# Reshaping a nanobody against a Thalassovita oxidoreductase molybdopterin binding domain protein

Target, possibly one domain of the protein: MWKSLRRLLVTLLVASAAASGTPAMASEDGTYRIRLTGALARGQTGSISVKELEKLGLQEAEAYNPLEHRSEVYTGVLLQDLVTVLGTNAVQSLTTTAIDHYEIHFEKREWNKFRIMLATRVNGDYIGFEEKGPVRIVFPDFDPNQLEYQEMLPKWMWMITKIEFNK

Starting nanobody: QVQLQESGGGLVQAGGSLRLSCAASGSISSNYNMTWYRQAPGKQREWVATMRYSGGTAYASSVEGRFTLSRDNAKNTVYLQMNSLKPEDTAVYYCNLRVGADMYWGQGTQVTVSS

Structure prediction before any mutation:
Amino acid sequence: MWKSLRRLLVTLLVASAAASGTPAMASEDGTYRIRLTGALARGQTGSISVKELEKLGLQEAEAYNPLEHRSEVYTGVLLQDLVTVLGTNAVQSLTTTAIDHYEIHFEKREWNKFRIMLATRVNGDYIGFEEKGPVRIVFPDFDPNQLEYQEMLPKWMWMITKIEFNK
Amino acid sequence: QVQLQESGGGLVQAGGSLRLSCAASGSISSNYNMTWYRQAPGKQREWVATMRYSGGTAYASSVEGRFTLSRDNAKNTVYLQMNSLKPEDTAVYYCNLRVGADMYWGQGTQVTVSS
């Protein structure tokens, strides 16, 4: 209900945050650029906007978020699809980095076993800083009764700003 | 379960120095980051600097070379030494502790740099 008012305010603040030397702020208009490094497919420019990410194979899933104790509708791109489109055939793992330089490593076997989504939207809206944007990692099929999903809880990342494609 | 307390803010003239402290109480597991963010009036909160559990540090380009992190592990405290302060460093500075997917915020400390 009140998201339209908050979106308007955040949009104005994001426009101000484009100033020199300041780390990029999460954006509610999808223009924030995520850094890409490592074994990238030919023609990749070393960054990608949230809007450009959505062109890689957009999916939607209603999922329970065990960290926030509620269900939300996530829109985003699966890590498997991300690697297929942006990476070389040599990619075996990803390192994702949050704005605070916290890093999580994902192995190829993990994104082949689990649906792991790089979420670009929550409940239809781009993800601002206050919602831990610009992108988040979620596991749409999270099952609290499976040990392997419980072990993945630290990999529910947020505020992701860089993705490294590792051979 | 974890509480953070910032201190050391104040009013200082341009070119001056301040040292901020962020003390954590409660039980903290390994694999944490302690991070300083700042928020100027009318602007979004921005990342300033991070101390990883391993001791590695990273800084925003706008503060690199002027701000230095250090820590006292016995006190679970991270310090931000801020030198050569500029009016554009004026903000509320927030300490943040990340432990895996969890995060905790302090209440903030005001830094004001007059020209």

The site is mostly loops and strands. Target Asp100 forms a salt bridge with binder Arg98 and accepts backbone hydrogen bonds from binder Asn33 and Thr50. The binder's CDR3 loop meets target Leu67, Tyr102 and Trp158, while its framework covers target Ile99, His101 and Phe129.

All structures and effects on binding here are computed, not measured. Numbering is sequential along each chain, rather than by an antibody scheme, and every substitution is in the binder.

## p.Asn31Trp, p.Met103Asp

Q: What do a tryptophan in CDR1 and an acid in CDR3 do?

A: They bring a predicted gain, and this mutant becomes the current lead. Asp103 keeps methionine's contact with target Trp158 and adds a salt bridge to target Lys132, a plausible cause. Trp31 has no steady contact, where asparagine grazed target Tyr102. The pose shifts, bringing binder Tyr32 onto that tyrosine.

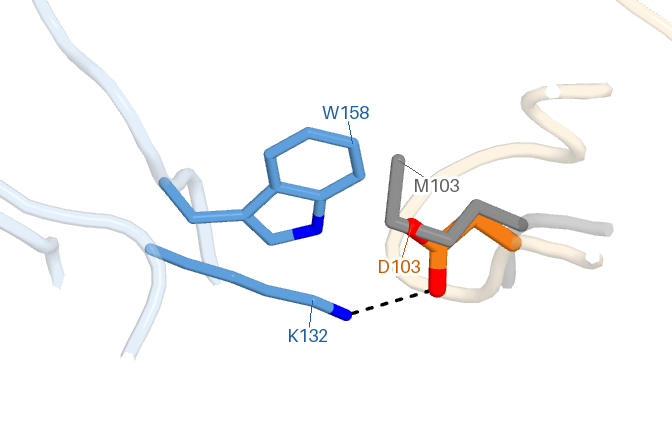
p.Met103Asp beside target Lys132 and Trp158, with the old side chain gray, the new one orange and target residues blue. In every panel, a dashed line is a polar contact in that particular model; the discussion ignores those that don't recur across predictions.

## p.Arg98Lys, p.Asp103Lys

Q: How do two lysines fare in CDR3?

A: The predicted loss is large, with no reliable pose. Lys98 keeps the charge that pairs with target Asp100, but lacks arginine's flat head, which may suit target Tyr102 and Trp158. Lys103 could repel target Lys132.

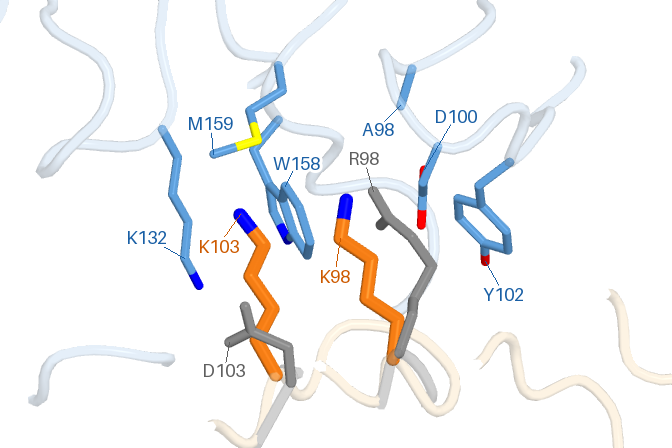
p.Arg98Lys and p.Asp103Lys overlaid on the earlier pose, near target Asp100, Tyr102, Lys132 and Trp158.

## p.Tyr32Leu, p.Thr50Leu, p.Gly100Ser, p.Asp103Pro

Q: What follows from changing all three CDRs together?

A: A large predicted loss follows, and the pose is uncertain. Proline cannot replace the salt bridge to target Lys132, and Leu50 may crowd target Asp100. Binder positions 32 and 100 both bordered target Tyr102. No single cause can be separated.

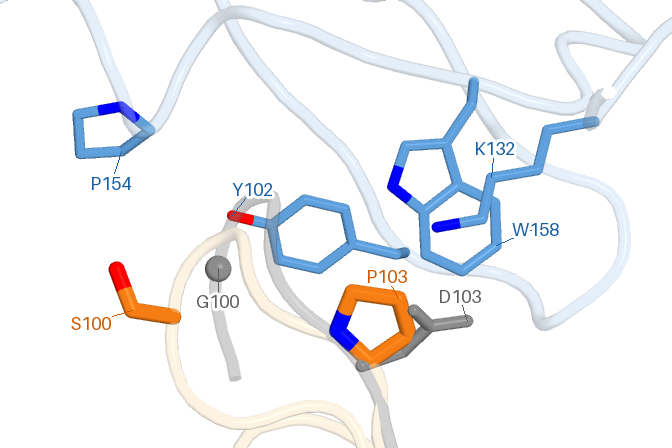
p.Asp103Pro and p.Gly100Ser overlaid on the earlier pose, near target Tyr102, Lys132, Pro154 and Trp158.

## p.Val99Thr, p.Asp102Phe

Q: What happens when CDR3 takes a hydroxyl and an aromatic ring?

A: The result is a predicted loss. Phe102 rests on target Pro66 and Leu67, whereas aspartate only brushed target Leu67 and Trp158. Thr99 grazes target Tyr102 and Pro154. However, the pose shifts, and binder Asn33 loses its hydrogen bonds to target Asp100 while binder Tyr32 leaves target Tyr102, perhaps outweighing the new contacts.

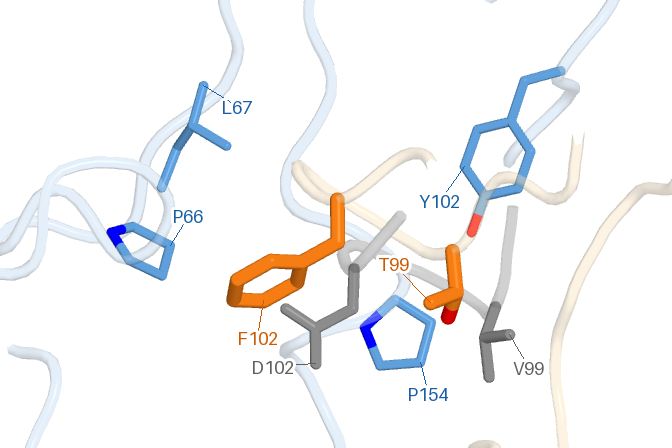
p.Asp102Phe and p.Val99Thr near target Pro66, Leu67, Tyr102 and Pro154.

## p.Tyr32Leu

Q: Does this CDR1 position need a ring?

A: Predicted binding is essentially unchanged, and the current lead stays. Leucine lies against target Tyr102 as tyrosine did, in a shifted pose, so nonpolar bulk seems sufficient.

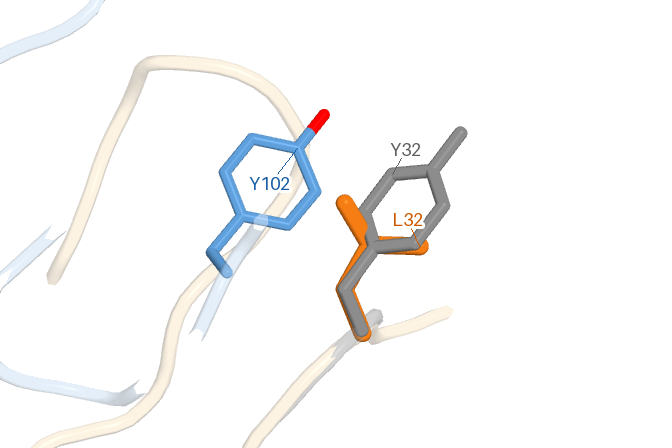
p.Tyr32Leu beside target Tyr102, with the old binder overlaid on the new pose.

## p.Asp102Phe

Q: How does the phenylalanine behave alone?

A: It causes a large predicted loss and leaves no dependable pose. Aspartate's faint contacts with target Leu67 and Trp158 do not explain so large an effect, but the ring probably accounts for the earlier pair's loss too.

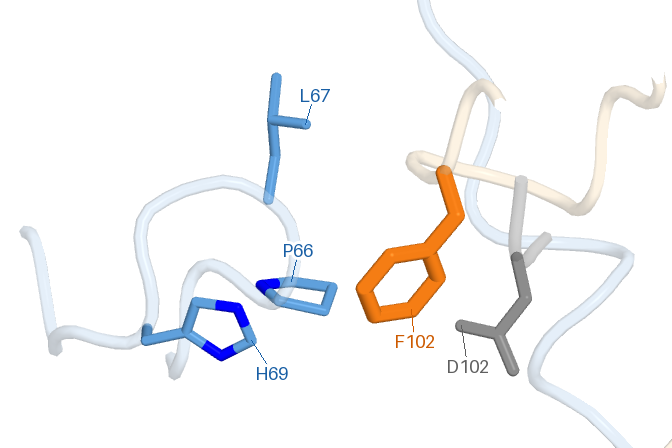
p.Asp102Phe near target Pro66, Leu67 and His69.

## p.Thr50Val, p.Arg98Ile, p.Gly100Ile, p.Asp102Asn

Q: What comes of three branched side chains and an amide?

A: This mutant shows a large predicted loss, without a settled pose. Ile98 cannot form the salt bridge to target Asp100, and Val50 removes a hydroxyl near that acid. Ile100 may restrict CDR3, while Asn102 drops a charge. Any of these could contribute.

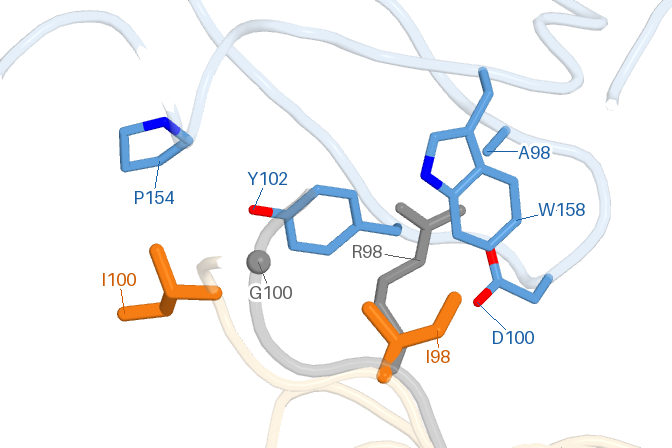
p.Arg98Ile and p.Gly100Ile overlaid on the earlier pose, near target Asp100, Tyr102, Pro154 and Trp158.

## p.Arg52Lys, p.Ala58Asn

Q: How does CDR2 respond to two changes beside target His101?

A: A predicted gain makes this mutant the current lead. Asn58 keeps alanine's contact with the histidine, while Lys52 only skims it, giving up arginine's hydrogen bond to its backbone. The pose shifts, and the contacts do not explain the gain.

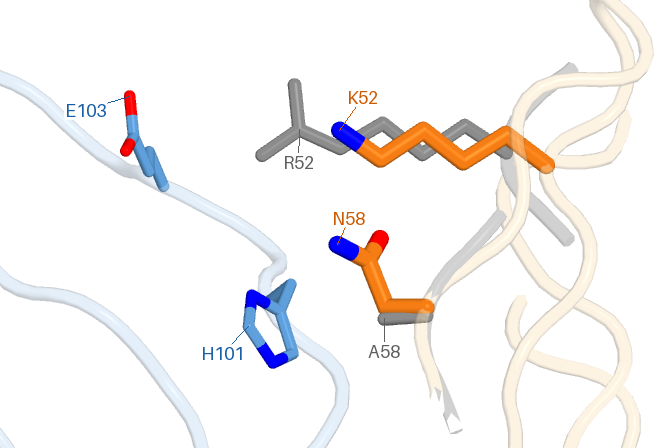
p.Arg52Lys and p.Ala58Asn near target His101 and Glu103.

## p.Tyr32Leu, p.Arg98His

Q: What if the CDR1 leucine is paired with histidine in CDR3?

A: There is a large predicted loss and no trustworthy pose. Leu32 was tolerated in the previous lead, which points to His98. Shorter than arginine and mostly uncharged, it probably cannot pair with target Asp100 while reaching target Tyr102 and Trp158.

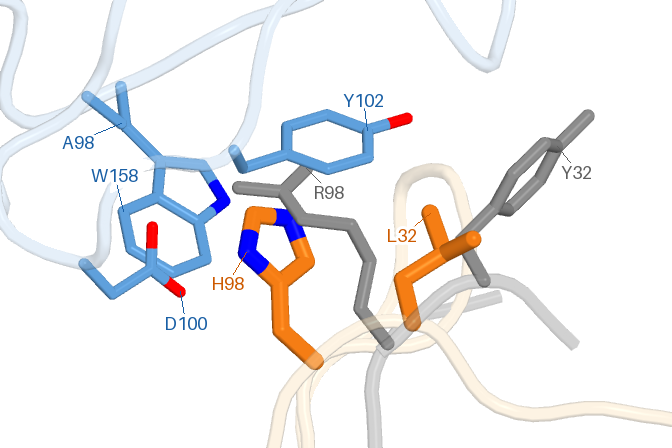
p.Arg98His and p.Tyr32Leu near target Asp100, Tyr102 and Trp158.

## p.Asn33Leu, p.Asp103Glu

Q: What do a nonpolar CDR1 residue and a longer CDR3 acid do?

A: Together they give a large predicted loss. Leu33 touches target Asp100 and Tyr102 but cannot make asparagine's hydrogen bonds to the acid. Glu103 still pairs with target Lys132, yet in the shifted pose binder Ala101 loses its backbone hydrogen bond to target Trp158, and binder Trp105 leaves target Phe129. The longer acid may displace CDR3.

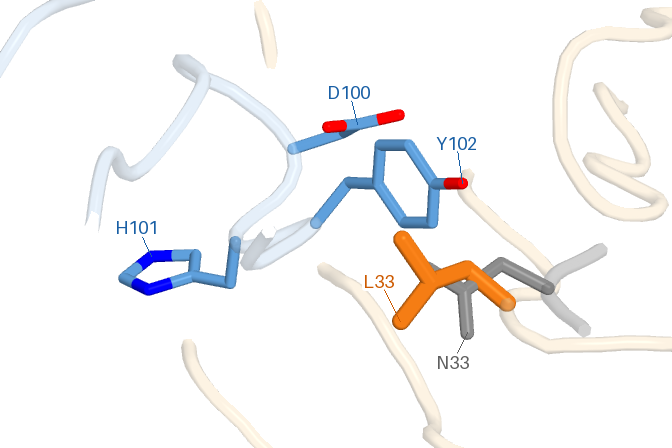
p.Asn33Leu beside target Asp100, His101 and Tyr102.

## p.Val99Thr

Q: How does the CDR3 threonine fare by itself?

A: It yields a predicted gain and is kept in the current lead. Neither valine nor threonine touches the target steadily, so the effect is probably indirect. As the pose shifts, binder Thr35 meets target Asp100 and binder Gln44 reaches target Met25.

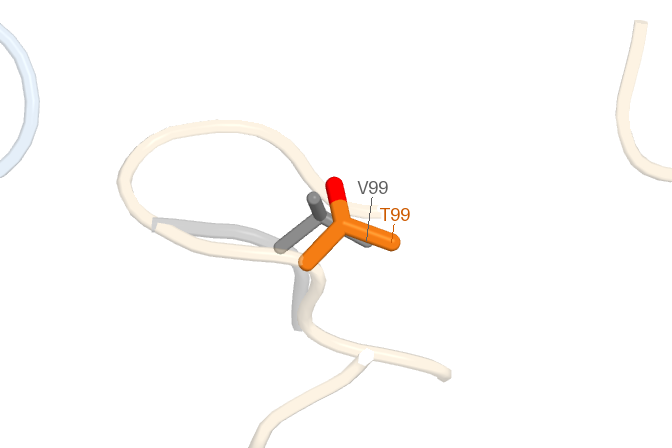
p.Val99Thr with the old binder overlaid on the new pose and no target residue close enough to draw.

## p.Asn58Ala, p.Asp103Glu

Q: What happens when alanine returns to CDR2 alongside the longer acid?

A: The predicted loss is large, and the pose is unresolved. Ala58 contacted target His101 in earlier leads, so suspicion falls on Glu103, now present in two large losses. Its reach may not suit target Lys132 and Trp158, though it is never tested alone.

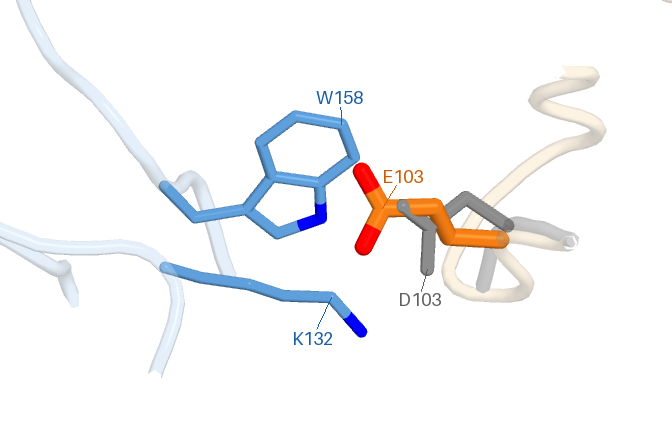
p.Asp103Glu overlaid on the earlier pose, near target Lys132 and Trp158.

## p.Trp31Ile, p.Asn33Ser, p.Tyr53His, p.Asp102Glu

Q: What is the net effect of these substitutions across the CDRs?

A: It is a predicted gain, and all four enter the current lead. Glu102 lies against target Leu67, which aspartate only brushed, and binder Lys52 gains a hydrogen bond to target His101's backbone in the shifted pose. Ser33 gives up asparagine's hydrogen bonds to target Asp100, so these appear dispensable here. Binder positions 31 and 53 have no steady contact before or after. Credit cannot be divided.

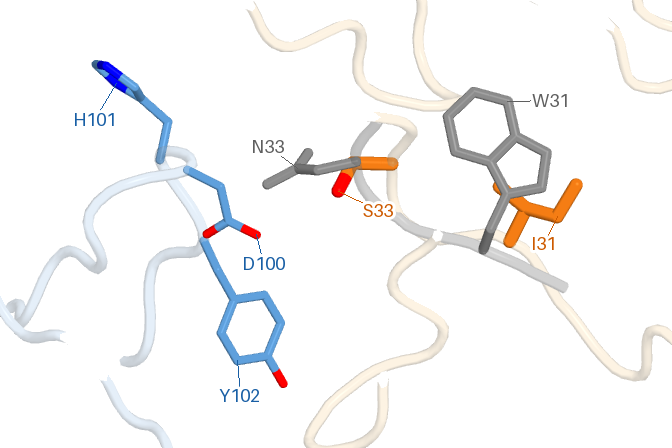
p.Asn33Ser and p.Trp31Ile near target Asp100, His101 and Tyr102.

## p.Tyr32Asp, p.Thr50Ile

Q: How do an acid in CDR1 and an isoleucine in CDR2 fare?

A: They produce a large predicted loss, with no convincing pose. Asp32 removes nonpolar cover from target Tyr102, which leucine preserved. Ile50 adds nonpolar bulk where threonine grazed target Asp100. Either could be responsible.

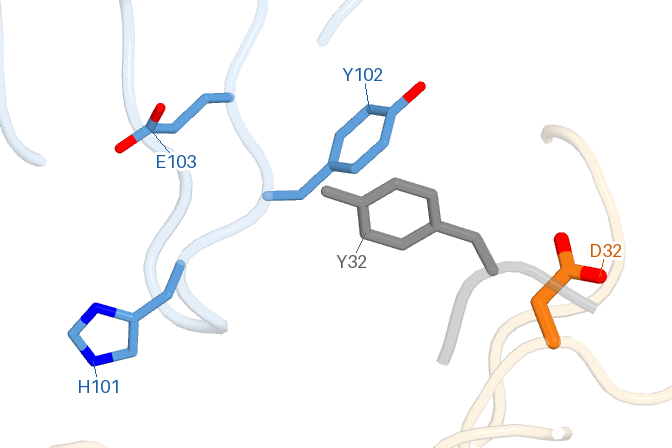
p.Tyr32Asp near target His101, Tyr102 and Glu103.

## p.Thr35Tyr, p.Ala101Pro

Q: What do a larger CDR1 residue and a CDR3 proline do?

A: The binder adopts a different pose, at a large predicted loss. Pro101 keeps alanine's contacts with target Leu67 and Trp156, but loses target Pro154 and the backbone hydrogen bond to target Trp158, possibly because proline reshapes the loop. Tyr35 presses on target Asp100, which threonine only grazed, and may crowd it.

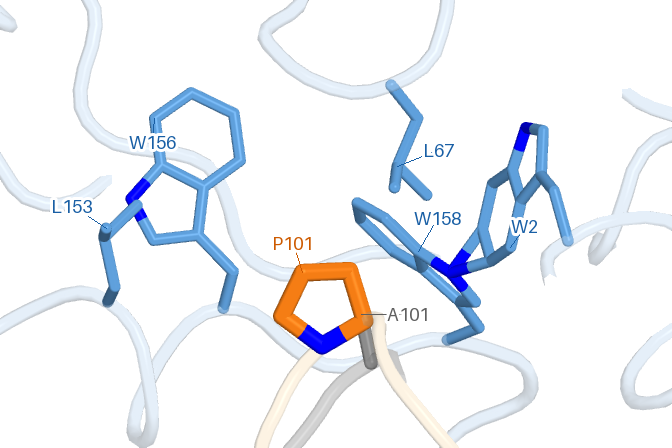
p.Ala101Pro near target Leu67, Trp156 and Trp158, with the old binder overlaid on the new pose.

## What this target wants

The best design overall is: QVQLQESGGGLVQAGGSLRLSCAASGSISSIYSMTWYRQAPGKQREWVATMKHSGGTNYASSVEGRFTLSRDNAKNTVYLQMNSLKPEDTAVYYCNLRTGAEDYWGQGTQVTVSS

It carries p.Asn31Ile, p.Asn33Ser, p.Arg52Lys, p.Tyr53His, p.Ala58Asn, p.Val99Thr, p.Asp102Glu and p.Met103Asp, giving a large predicted gain over the start and a confidently modelled interface.

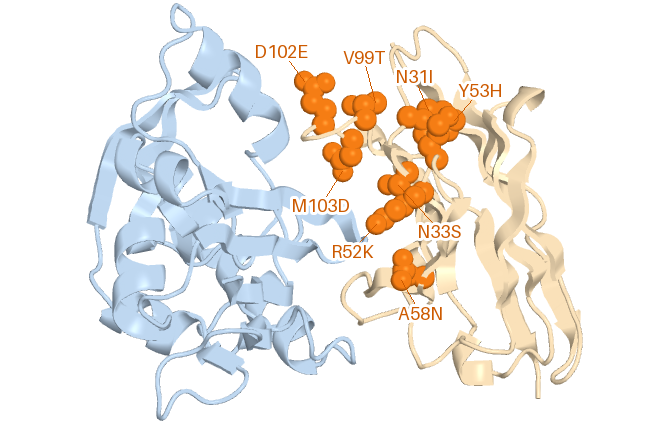
The final complex, with the target pale blue, the binder pale orange and side chains that differ from the start as orange spheres.

The predictions favor two salt bridges, binder Arg98 to target Asp100 and binder Asp103 to target Lys132, with both binder residues also touching target Trp158. Between them in CDR3, they favor Thr99, a small Ala101 with its backbone hydrogen bond to target Trp158, and Glu102 against target Leu67.

Elsewhere, binder position 32 suits tyrosine or leucine against target Tyr102, and binder Lys52 and Asn58 meet target His101. The framework contacts, never varied, place binder Trp47 over target Ile99, Asp100 and His101, and binder Tyr37, Arg45 and Trp105 on target Phe129.

The clearest substitution to avoid is phenylalanine at binder position 102. On evidence from combined substitutions only, the predictions also disfavor replacing binder Arg98 or Asp103, even conservatively, and introducing Asp32, Leu33, Tyr35, Pro101 or a nonpolar residue at binder position 50.